# Refining an antibody Fv against a C39 peptidase domain

The surface that the antibody covers has a helix on one side, with small alanines set among charged residues, and a hydrophobic patch of strand on the other, leading into a short loop. A second helix borders the patch. The target is a cysteine peptidase family C39 domain-containing protein from Pseudomonadota, and the sequence used may be just one domain of it. Every structure and every verdict on binding here comes from computation, with no experiment behind it.

Target sequence: MSVEDLAAATSKGKPAIVAMKLDRGGHAVVVDGITVRNGKIVVAIRDPALGRQYFTPIDEFKSKFMGQAIITSPKKS

Starting Fv, with heavy-chain and light-chain variable domains: VH: QVQLVQSGAEVKKPGSSVKVSCKASGGTFSDLAFSWVRQAPGQGLEWMGGILPINGTANYAQKFQGRVTITADESTSTAYMELSSLRSEDTAVYYCARSNRRGEELFLFYWGRGTLVTVSS VL: DIQMTQSPSTLSASVGDRVTITCRASEGVLLFLAWYQQKPGKAPKLLIYKIDNLQSGVPSRFSGSRSGTEFTLTISSLQPDDFATYYCQQVYKQPFTFGGGTKVEIK

Structure prediction before any mutation:
């Protein structure tokens, strides 16, 4: 999955579970979307394992994104 | 309601400078981005640069780097664009444009009417 | 710089026609794509931001979409007020480049 596809999916209120690089392996976080803060493009991230929310600059995100994502569904059906 | 009022048309000689003003009314001045976009006669739109007034950070297209200065004066709610070393190719309508709100400050929601700058010998 | 290749450069159409204008980015721009309308002697007007969000006051016959790095502006049923020049712009990476424009003319 490309970052382009990830951006499009999350823009419609569908958070994505993504794999990110760490020094010793992958780490799963939730991407809530891509937005702008102080004129800079950032990725809104929740890390449920650490109970944290933060914003990552887009270039840093691209360097750490492993290309694997699960698009969640916000609807109950 | 956001309004952008630009300074009047100017006729300039090659080698001189021009400073175009853009006075904003309505909305919050300091935390929304301003951009300058020009359009030569019969041509398309060209982004020149922009500024986020709250921190004074200006950014320029490489083509204009060294010739353009973009500033903002919060006390008068006015943004400025100064273009130096003018050439006949700089004859264009110069637009100021402004974003709407945080999270969308890169998009150009509001536009001034444009300022015609004519560079002729 | 990100190149925005817009096509066609000129399009002749009649009132009621479905009009499609395309804009291809030379690299990914995520959501940071807008469409503007410009009439002669007037400033550009924002139609669509973030690919497919209509600006306030823009008629619902305008829509935007994305397929990869290709973006489409669609006018479902052309009206007399829609004869104008249309520009795309990416605002992902500076310089925030515009497409070359598409002039929509009466047939």
């Amino acid at each position: 999955m490309s970052v382009e596809d990830l951006a499009a999916a999350t823009s419609k209120g569908k958070p994505a579970i993504v794999a990110m690089k760490l020094d010793r392996g992958g780490h799963a976080v939730v991407v809530d979307g891509i937005t702008v803060r102080n004129g800079k493009i950032v990725v809104a991230i929740r890390d449920p394992a650490l109970g944290r929310q933060y914003f990552t600059p887009i270039d840093e995100f691209k360097s750490k994104f492993m290309g694997q994502a699960i698009i969640t569904s916000p609807k109950k059906s | 309601q956001v309004q952008l009022v630009q300074s009047g048309a100017e006729v300039k000689k090659p080698g001189s400078s021009v400073k175009v003003s853009c006075k904003a009314s309505g909305g919050t001045f300091s935390d929304l981005a301003f951009s300058w976009v020009r359009q030569a006669p019969g041509q398309g739109l060209e982004w020149m640069g922009g500024i986020l007034p709250i921190n004074g950070t200006a950014n320029y297209a490489q083509k204009f780097q060294g010739r353009v200065t973009i500033t903002a004066d919060e006390s008068t709610s006015t943004a400025y664009m100064e273009l130096s070393s003018l050439r006949s190719e700089d004859t264009a309508v110069y637009y100021c444009a402004r974003s709407n709100r945080r999270g969308e400050e890169l998009f150009l929601f509001y536009w001034g009417r444009g300022t015609l700058v004519t560079v002729s010998s | 710089d990100i190149q925005m290749t817009q096509s066609p450069s000129t399009l002749s159409a009649s009132v009621g026609d479905r009009v499609t204008i395309t804009c291809r980015a030379s690299e990914g721009v995520l959501l940071f794509l807008a469409w503007y309308q410009q009439k002669p002697g007037k400033a550009p007007k924002l139609l669509i931001y973030k690919i497919d969000n209509l600006q306030s006051g823009v008629p619902s016959r305008f829509s935007g979409s994305r397929s990869g790095t290709e973006f489409t502006l669609t006018i479902s049923s052309l009206q007399p007020d829609d004869f104008a020049t249309y520009y795309c712009q990416q605002v992902y990476k500076q310089p925030f480049t515009f497409g070359g424009g598409t002039k929509v003319e009466i047939k």

Residues are numbered sequentially along each chain, without an antibody numbering scheme.

In the starting model, light-chain Leu30 and Leu31 lie along the target's first helix, while light-chain Asp52 and the framework residue Arg66 form salt bridges with target Lys12 and Asp5, respectively. Light-chain Phe32 and Tyr92 join heavy-chain Glu105 and Leu106 over the strand patch of target Ile34, Val36 and Ile41. Heavy-chain Leu52 touches target Asn38 in the loop.

Each variant is built on the current lead, meaning the best design so far, and is judged against it.

## CDR-L1 across the helix and strand patch

Under light-chain Leu30Thr, predicted affinity for the target goes up. The leucine in this CDR-L1 position touches target Val3, Glu4, Ile34 and Ile58, and its backbone hydrogen-bonds to Glu4. Threonine keeps Ile34, picks up Ala7 and gives up the rest, so the gain does not come from more extensive contact at this position.

The shorter side chain may let the loop settle differently. Light-chain Leu31 now meets target Ala7 and Ser11 in place of Ala7 and Ala8, and light-chain Tyr92 reaches target Ile58. This variant becomes the current lead.

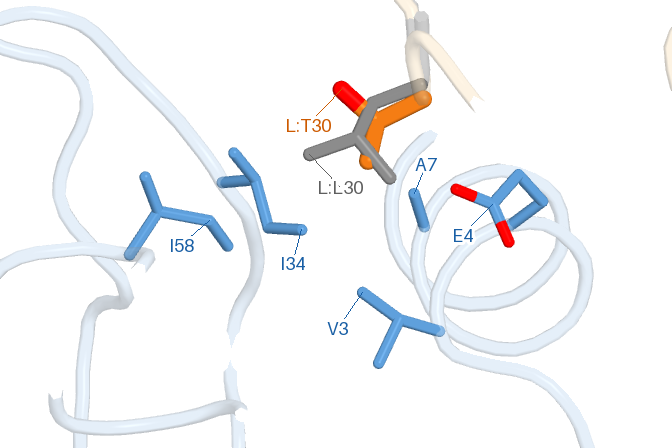
Light-chain Leu30Thr near target Val3, Glu4, Ala7, Ile34 and Ile58, with the old side chain gray, the new one orange and target residues blue. Throughout, dashed lines are the polar contacts of just the one model drawn; the text follows the consensus of the predictions, so the two can differ.

The binder with light-chain Leu31Met is expected to bind less avidly than the current lead. Leucine rests against Ala7 and Ser11 on the target helix, whereas methionine leaves both and touches target Ile34. The two side chains are similarly hydrophobic, which suggests that leucine's branched shape suits this shallow helical face better than a flexible, unbranched chain. Leu31 stays.

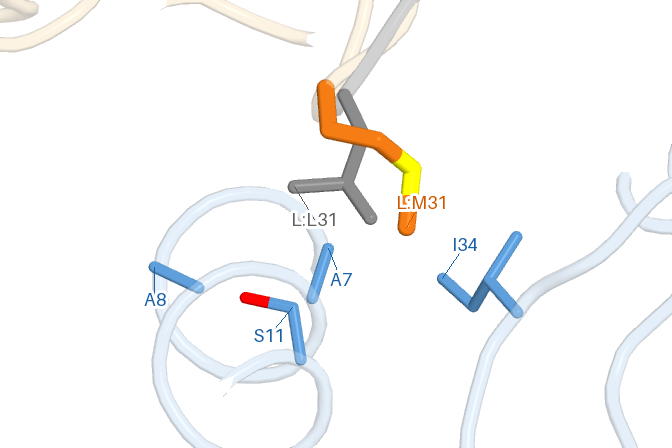
Light-chain Leu31Met with target Ala7, Ala8, Ser11 and Ile34.

Predicted binding by the variant combining light-chain Thr30Asn and Tyr92Trp trails far behind that of the current lead, and no reliable complex emerges. In the lead, Thr30 touches target Ala7 and Ile34, while Tyr92 in CDR-L3 covers target Ile41 and Ile58 and hydrogen-bonds to Lys62. Asparagine lacks threonine's methyl group, and tryptophan is bulkier than tyrosine and has no hydroxyl. Either change could be responsible, and neither is kept.

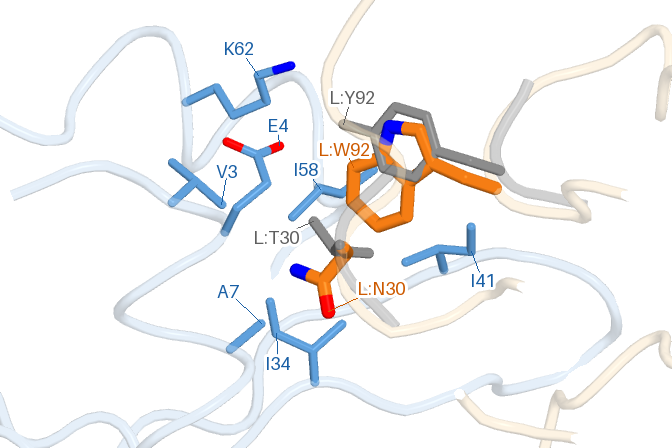
Light-chain Thr30Asn and Tyr92Trp laid onto the earlier design's pose, with target Ala7, Ile34, Ile41, Ile58 and Lys62.

Introduced into the binder, light-chain Leu31Glu gives a predicted affinity that is severely compromised. The model cannot place this variant with confidence, so there are no new contacts to read. A carboxylate at leucine's spot beside target Ala7 and Ser11 would probably shed water without finding a compensating charge. The lead is unchanged.

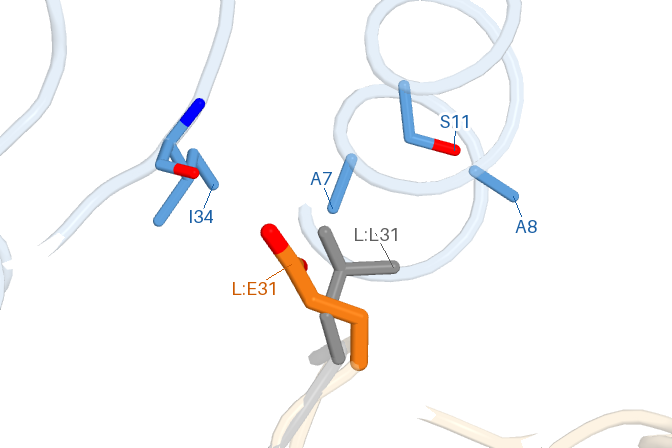
Light-chain Leu31Glu laid onto the earlier design's pose, with target Ala7, Ala8, Ser11 and Ile34.

Under light-chain Phe32Leu, computed affinity goes down sharply, and the binding mode becomes uncertain. The phenylalanine, also in CDR-L1, spans target Ile34, Val36 and Ile41. Leucine is hydrophobic too, but it probably cannot cover these branched side chains as a broad, flat ring does. Phe32 is retained.

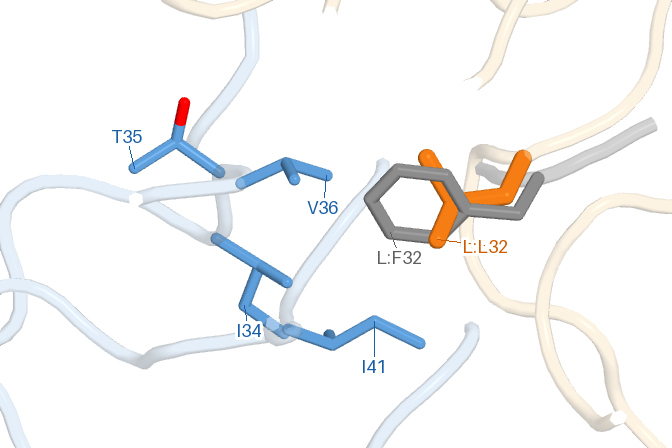
Light-chain Phe32Leu with target Ile34, Thr35, Val36 and Ile41.

The binder carrying both heavy-chain Leu52Ala and light-chain Leu31Ala is predicted to bind far less avidly than the current lead, with no dependable placement on the target. The replacements trim side chains on opposite sides of the interface: Leu52 in CDR-H2 meets target Asn38, and Leu31 meets target Ala7 and Ser11. Alanine may be too short at either site, but the pair cannot show which matters. Both leucines remain.

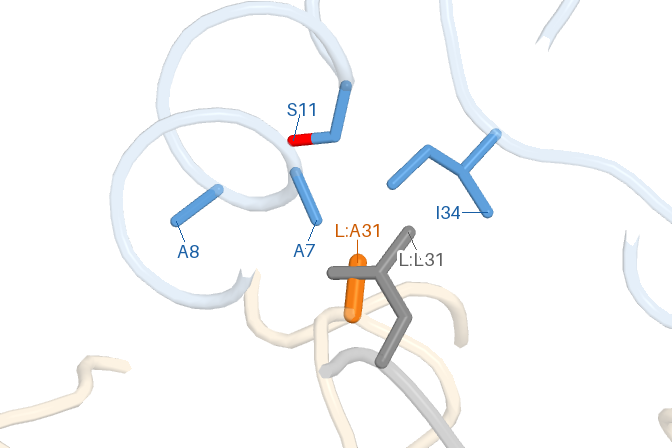
Light-chain Leu31Ala with target Ala7, Ala8, Ser11 and Ile34.

Modelled binding by the light-chain Phe32Ser variant falls far short of the current lead's, and its position on the target is unresolved. A small, polar serine would leave target Ile34, Val36 and Ile41 without the ring's cover. Taken with the leucine result, this suggests that the site needs a large hydrophobic face. The variant is set aside.

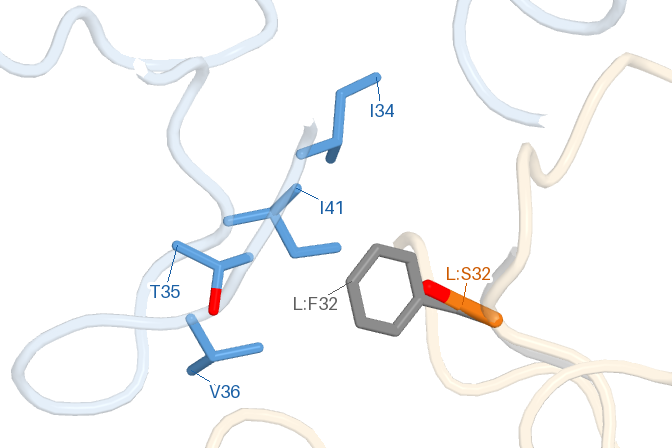
Light-chain Phe32Ser laid onto the earlier design's pose, with target Ile34, Thr35, Val36 and Ile41.

## CDR-H3 and the neighboring light-chain contacts

Introducing heavy-chain Glu105Val greatly weakens predicted affinity and leaves no trustworthy model of the complex. This CDR-H3 glutamate lies against target Val36 and hydrogen-bonds to the backbone of target Gly39. Its nonpolar stem and polar tip suit the place where strand turns into loop. Valine has neither the reach nor the polar tip, and branching close to the backbone could also reshape CDR-H3. Glu105 stays.

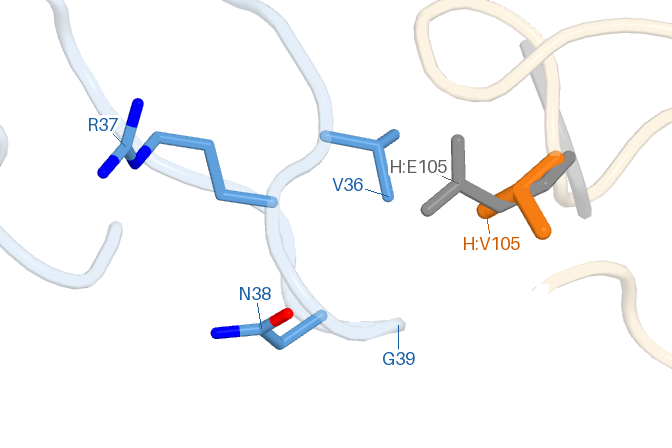
Heavy-chain Glu105Val with target Val36, Arg37, Asn38 and Gly39.

Under heavy-chain Leu106Met together with light-chain Gly28Ser, predicted affinity drops steeply, and the model finds no convincing way to dock the pair of proteins. In the lead, Leu106 in CDR-H3 sits on target Val36 and Ile41, while Gly28 in CDR-L1 only grazes target Glu4. Methionine changes the shape of a hydrophobic contact, and serine adds a side chain where there was none. Their effects cannot be separated here, and both are dropped.

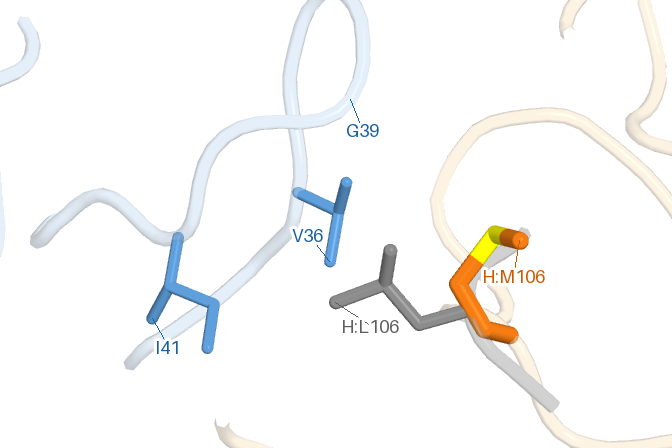
Heavy-chain Leu106Met with target Val36, Gly39 and Ile41.

The binder with light-chain Leu31Lys is expected to bind much less avidly than the current lead, and its pose is in doubt. Lysine would bring a long, charged side chain to target Ala7 and Ser11. Since both charges fare badly and even methionine loses ground, this site appears to prefer a compact, branched, nonpolar group. The lead keeps its leucine.

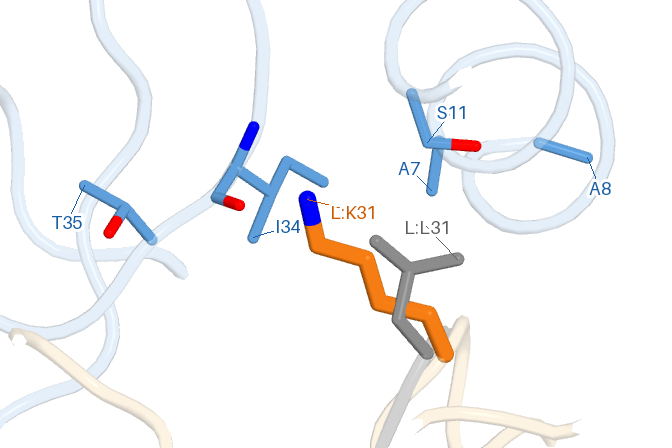
Light-chain Leu31Lys laid onto the earlier design's pose, with target Ala7, Ala8, Ser11, Ile34 and Thr35.

Computed binding by the variant with heavy-chain Gly103Trp and Leu106Ser lags far behind that of the current lead. Gly103 in CDR-H3 skims target Thr35 and Val36, and Leu106 covers target Val36 and Ile41, but neither new residue holds a lasting contact. Heavy-chain Leu52 also loses target Asn38, and light-chain Tyr92 loses target Ile58. Added bulk at one site, lost hydrophobic surface at the other, or both may disturb how the Fv sits. Neither replacement goes forward.

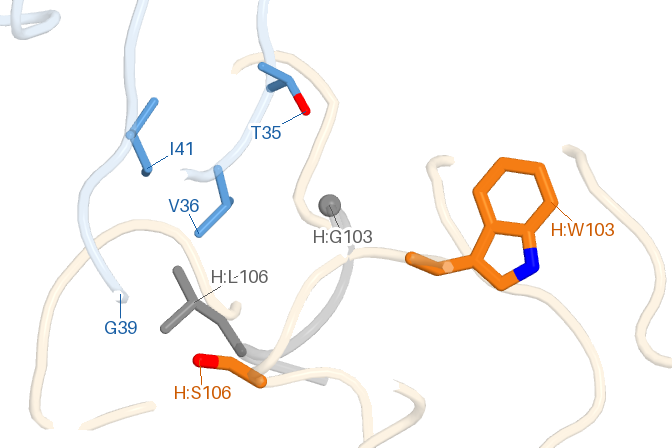
Heavy-chain Gly103Trp and Leu106Ser with target Thr35, Val36, Gly39 and Ile41.

Introduced into the binder, heavy-chain Leu106Tyr gives a predicted affinity that is roughly conserved. Tyrosine leaves target Val36 and Ile41 to lie against target Gly39 and hydrogen-bond to its backbone. Elsewhere, heavy-chain Glu105 loses its own bond to Gly39, heavy-chain Leu52 loses target Asn38, and light-chain Thr30 loses target Ala7. The new interactions seem to offset these losses without exceeding them, so the lead stands.

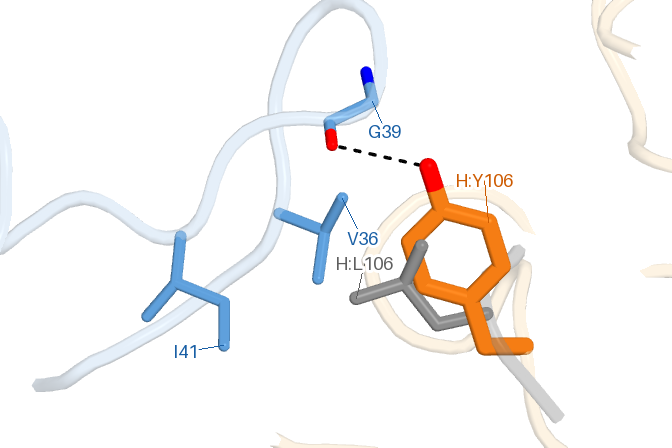
Heavy-chain Leu106Tyr with target Val36, Gly39 and Ile41.

Under heavy-chain Leu106Val, modelled affinity goes down. The shorter valine keeps target Val36 but no longer reaches Ile41, and a new contact between light-chain Phe32 and target Thr35 evidently does not make up for it. Position 106 seems to need enough reach either to span the patch, as leucine does, or to engage the loop, as tyrosine does. Leucine is kept.

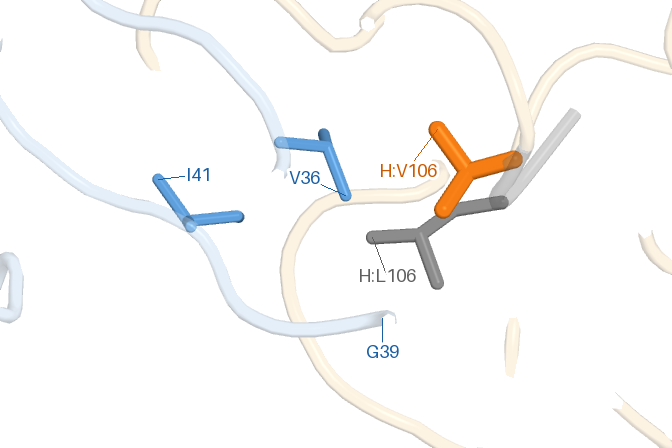
Heavy-chain Leu106Val with target Val36, Gly39 and Ile41.

The binder with heavy-chain Leu108Met is predicted to bind more avidly than the current lead. Neither side chain at this CDR-H3 position stays in touch with the target, so the contacts do not explain the gain. An indirect effect on the loop's shape is possible, but unproven. This variant becomes the current lead.

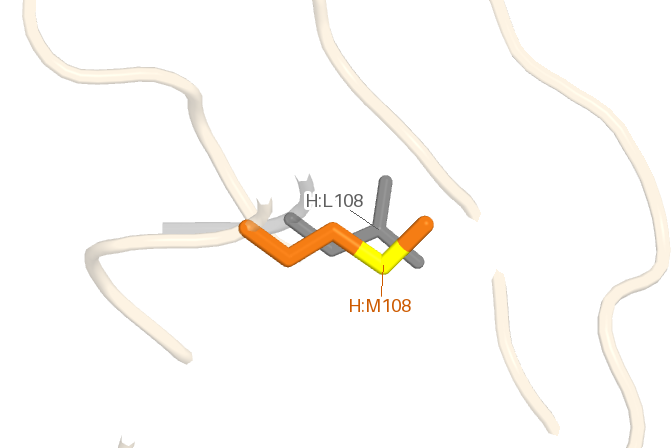
Heavy-chain Leu108Met, with no target residue close enough to be drawn.

Predicted binding by the heavy-chain Gly103Pro variant trails that of the current lead. Proline brushes target Thr35 and Val36 just as glycine does, so contacts again offer little guidance. Proline restricts the backbone and removes its amide hydrogen, which may disfavor the shape that CDR-H3 takes here. Gly103 remains.

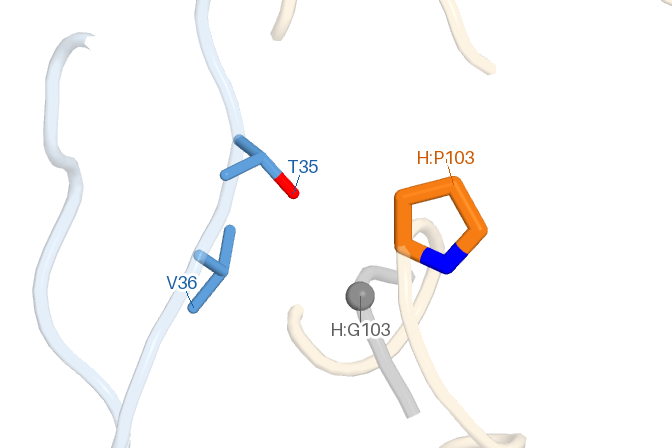
Heavy-chain Gly103Pro with target Thr35 and Val36.

## CDR-L1 at the start of the target helix

Introduced into the binder, light-chain Gly28Leu gives a much poorer predicted affinity, with no well-defined bound arrangement. Glycine makes only glancing contact with target Glu4. Leucine could crowd that acidic residue, or CDR-L1 could need backbone angles that glycine adopts most easily. The replacement is discarded.

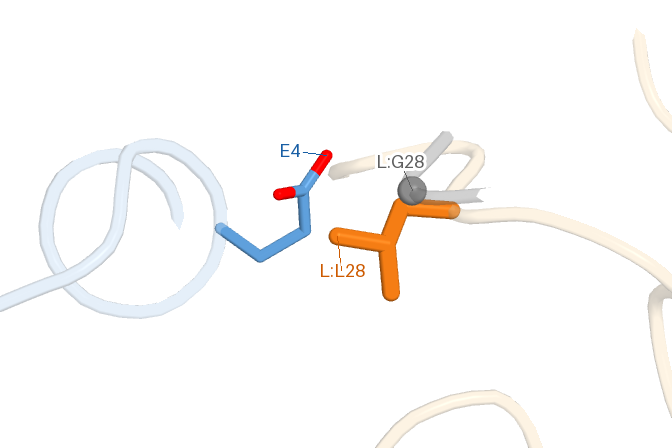
Light-chain Gly28Leu with target Glu4.

Under light-chain Gly28Ala, computed affinity also goes down sharply. Alanine rests against target Glu4, and light-chain Thr30 gains a contact with that residue too, so added contact is no guarantee of improvement. That even a methyl group is costly points toward a need for glycine's backbone freedom. It also means that Gly28Ser might have contributed to the earlier paired result. The lead keeps Gly28.

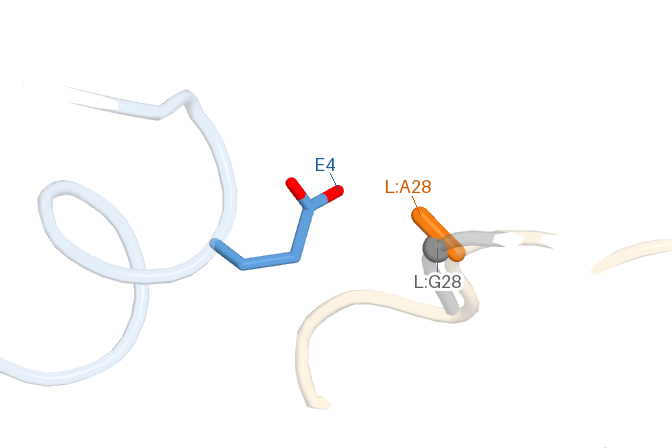
Light-chain Gly28Ala with target Glu4.

## CDR-H2, CDR-L3 and the target loop

The binder with heavy-chain Ile54Arg and light-chain Val91Ser is expected to bind more avidly than the current lead. Ile54 in CDR-H2 has no persistent target contact, whereas the longer, polar arginine hydrogen-bonds to target Asn38. In CDR-L3, serine only skims target Ile41, as valine does. The arginine's bond is a plausible source of the gain, but neither replacement is tested alone.

Heavy-chain Glu105 meanwhile loses its hydrogen bond to target Gly39, though it still lies against Val36 and Gly39. That bond therefore seems dispensable in this setting and may not be the whole explanation for Glu105Val. Both replacements are carried forward.

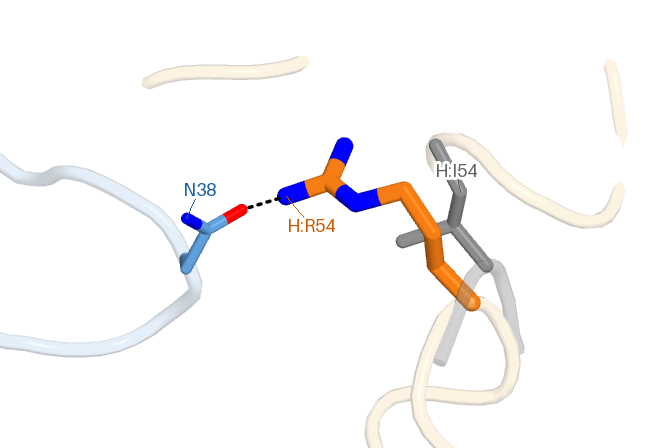
Heavy-chain Ile54Arg with target Asn38.

## The interface as a whole

This last variant is the best design overall. It combines light-chain Leu30Thr and Val91Ser with heavy-chain Ile54Arg and Leu108Met. Its predicted binding is far better than that of the starting Fv, and its interface is modelled with confidence.

Final Fv: VH: QVQLVQSGAEVKKPGSSVKVSCKASGGTFSDLAFSWVRQAPGQGLEWMGGILPRNGTANYAQKFQGRVTITADESTSTAYMELSSLRSEDTAVYYCARSNRRGEELFMFYWGRGTLVTVSS VL: DIQMTQSPSTLSASVGDRVTITCRASEGVTLFLAWYQQKPGKAPKLLIYKIDNLQSGVPSRFSGSRSGTEFTLTISSLQPDDFATYYCQQSYKQPFTFGGGTKVEIK

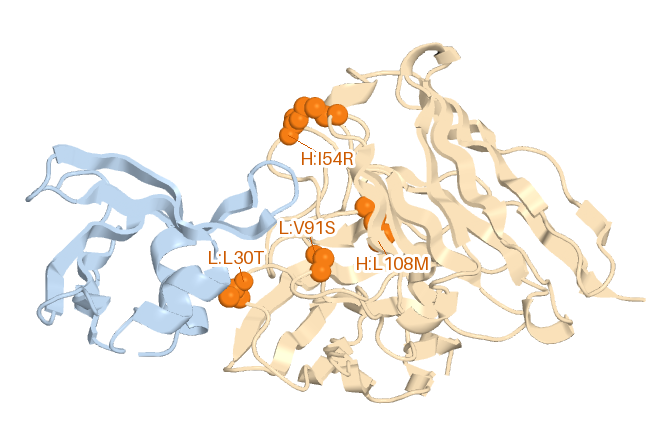
The whole final complex, with the target pale blue, the binder pale orange and the side chains that differ from the start shown as orange spheres.

On the target's strand patch of Ile34, Val36 and Ile41, the predictions favor broad hydrophobic cover: an aromatic ring at light-chain 32 and leucine at heavy-chain 106, where tyrosine does about as well through different contacts. Along the helix, they favor branched, nonpolar leucine at light-chain 31 and the smaller threonine over leucine at light-chain 30. The best model also retains the salt bridges of light-chain Asp52 and Arg66, and light-chain Tyr92 against target Ile41, Ile58 and Lys62, although none of these is tested in isolation.

Toward the target loop, the predictions favor long side chains with polar tips: glutamate at heavy-chain 105 and, as part of a pair with light-chain Ser91, arginine at heavy-chain 54, which joins heavy-chain Leu52 at target Asn38. Methionine at heavy-chain 108 is preferred for reasons the contacts do not reveal.

The changes that the predictions argue against are charge at light-chain 31, a smaller side chain at light-chain 32, valine at heavy-chain 105 or 106, and loss of the glycines at light-chain 28 and heavy-chain 103, even though those glycines hardly meet the target.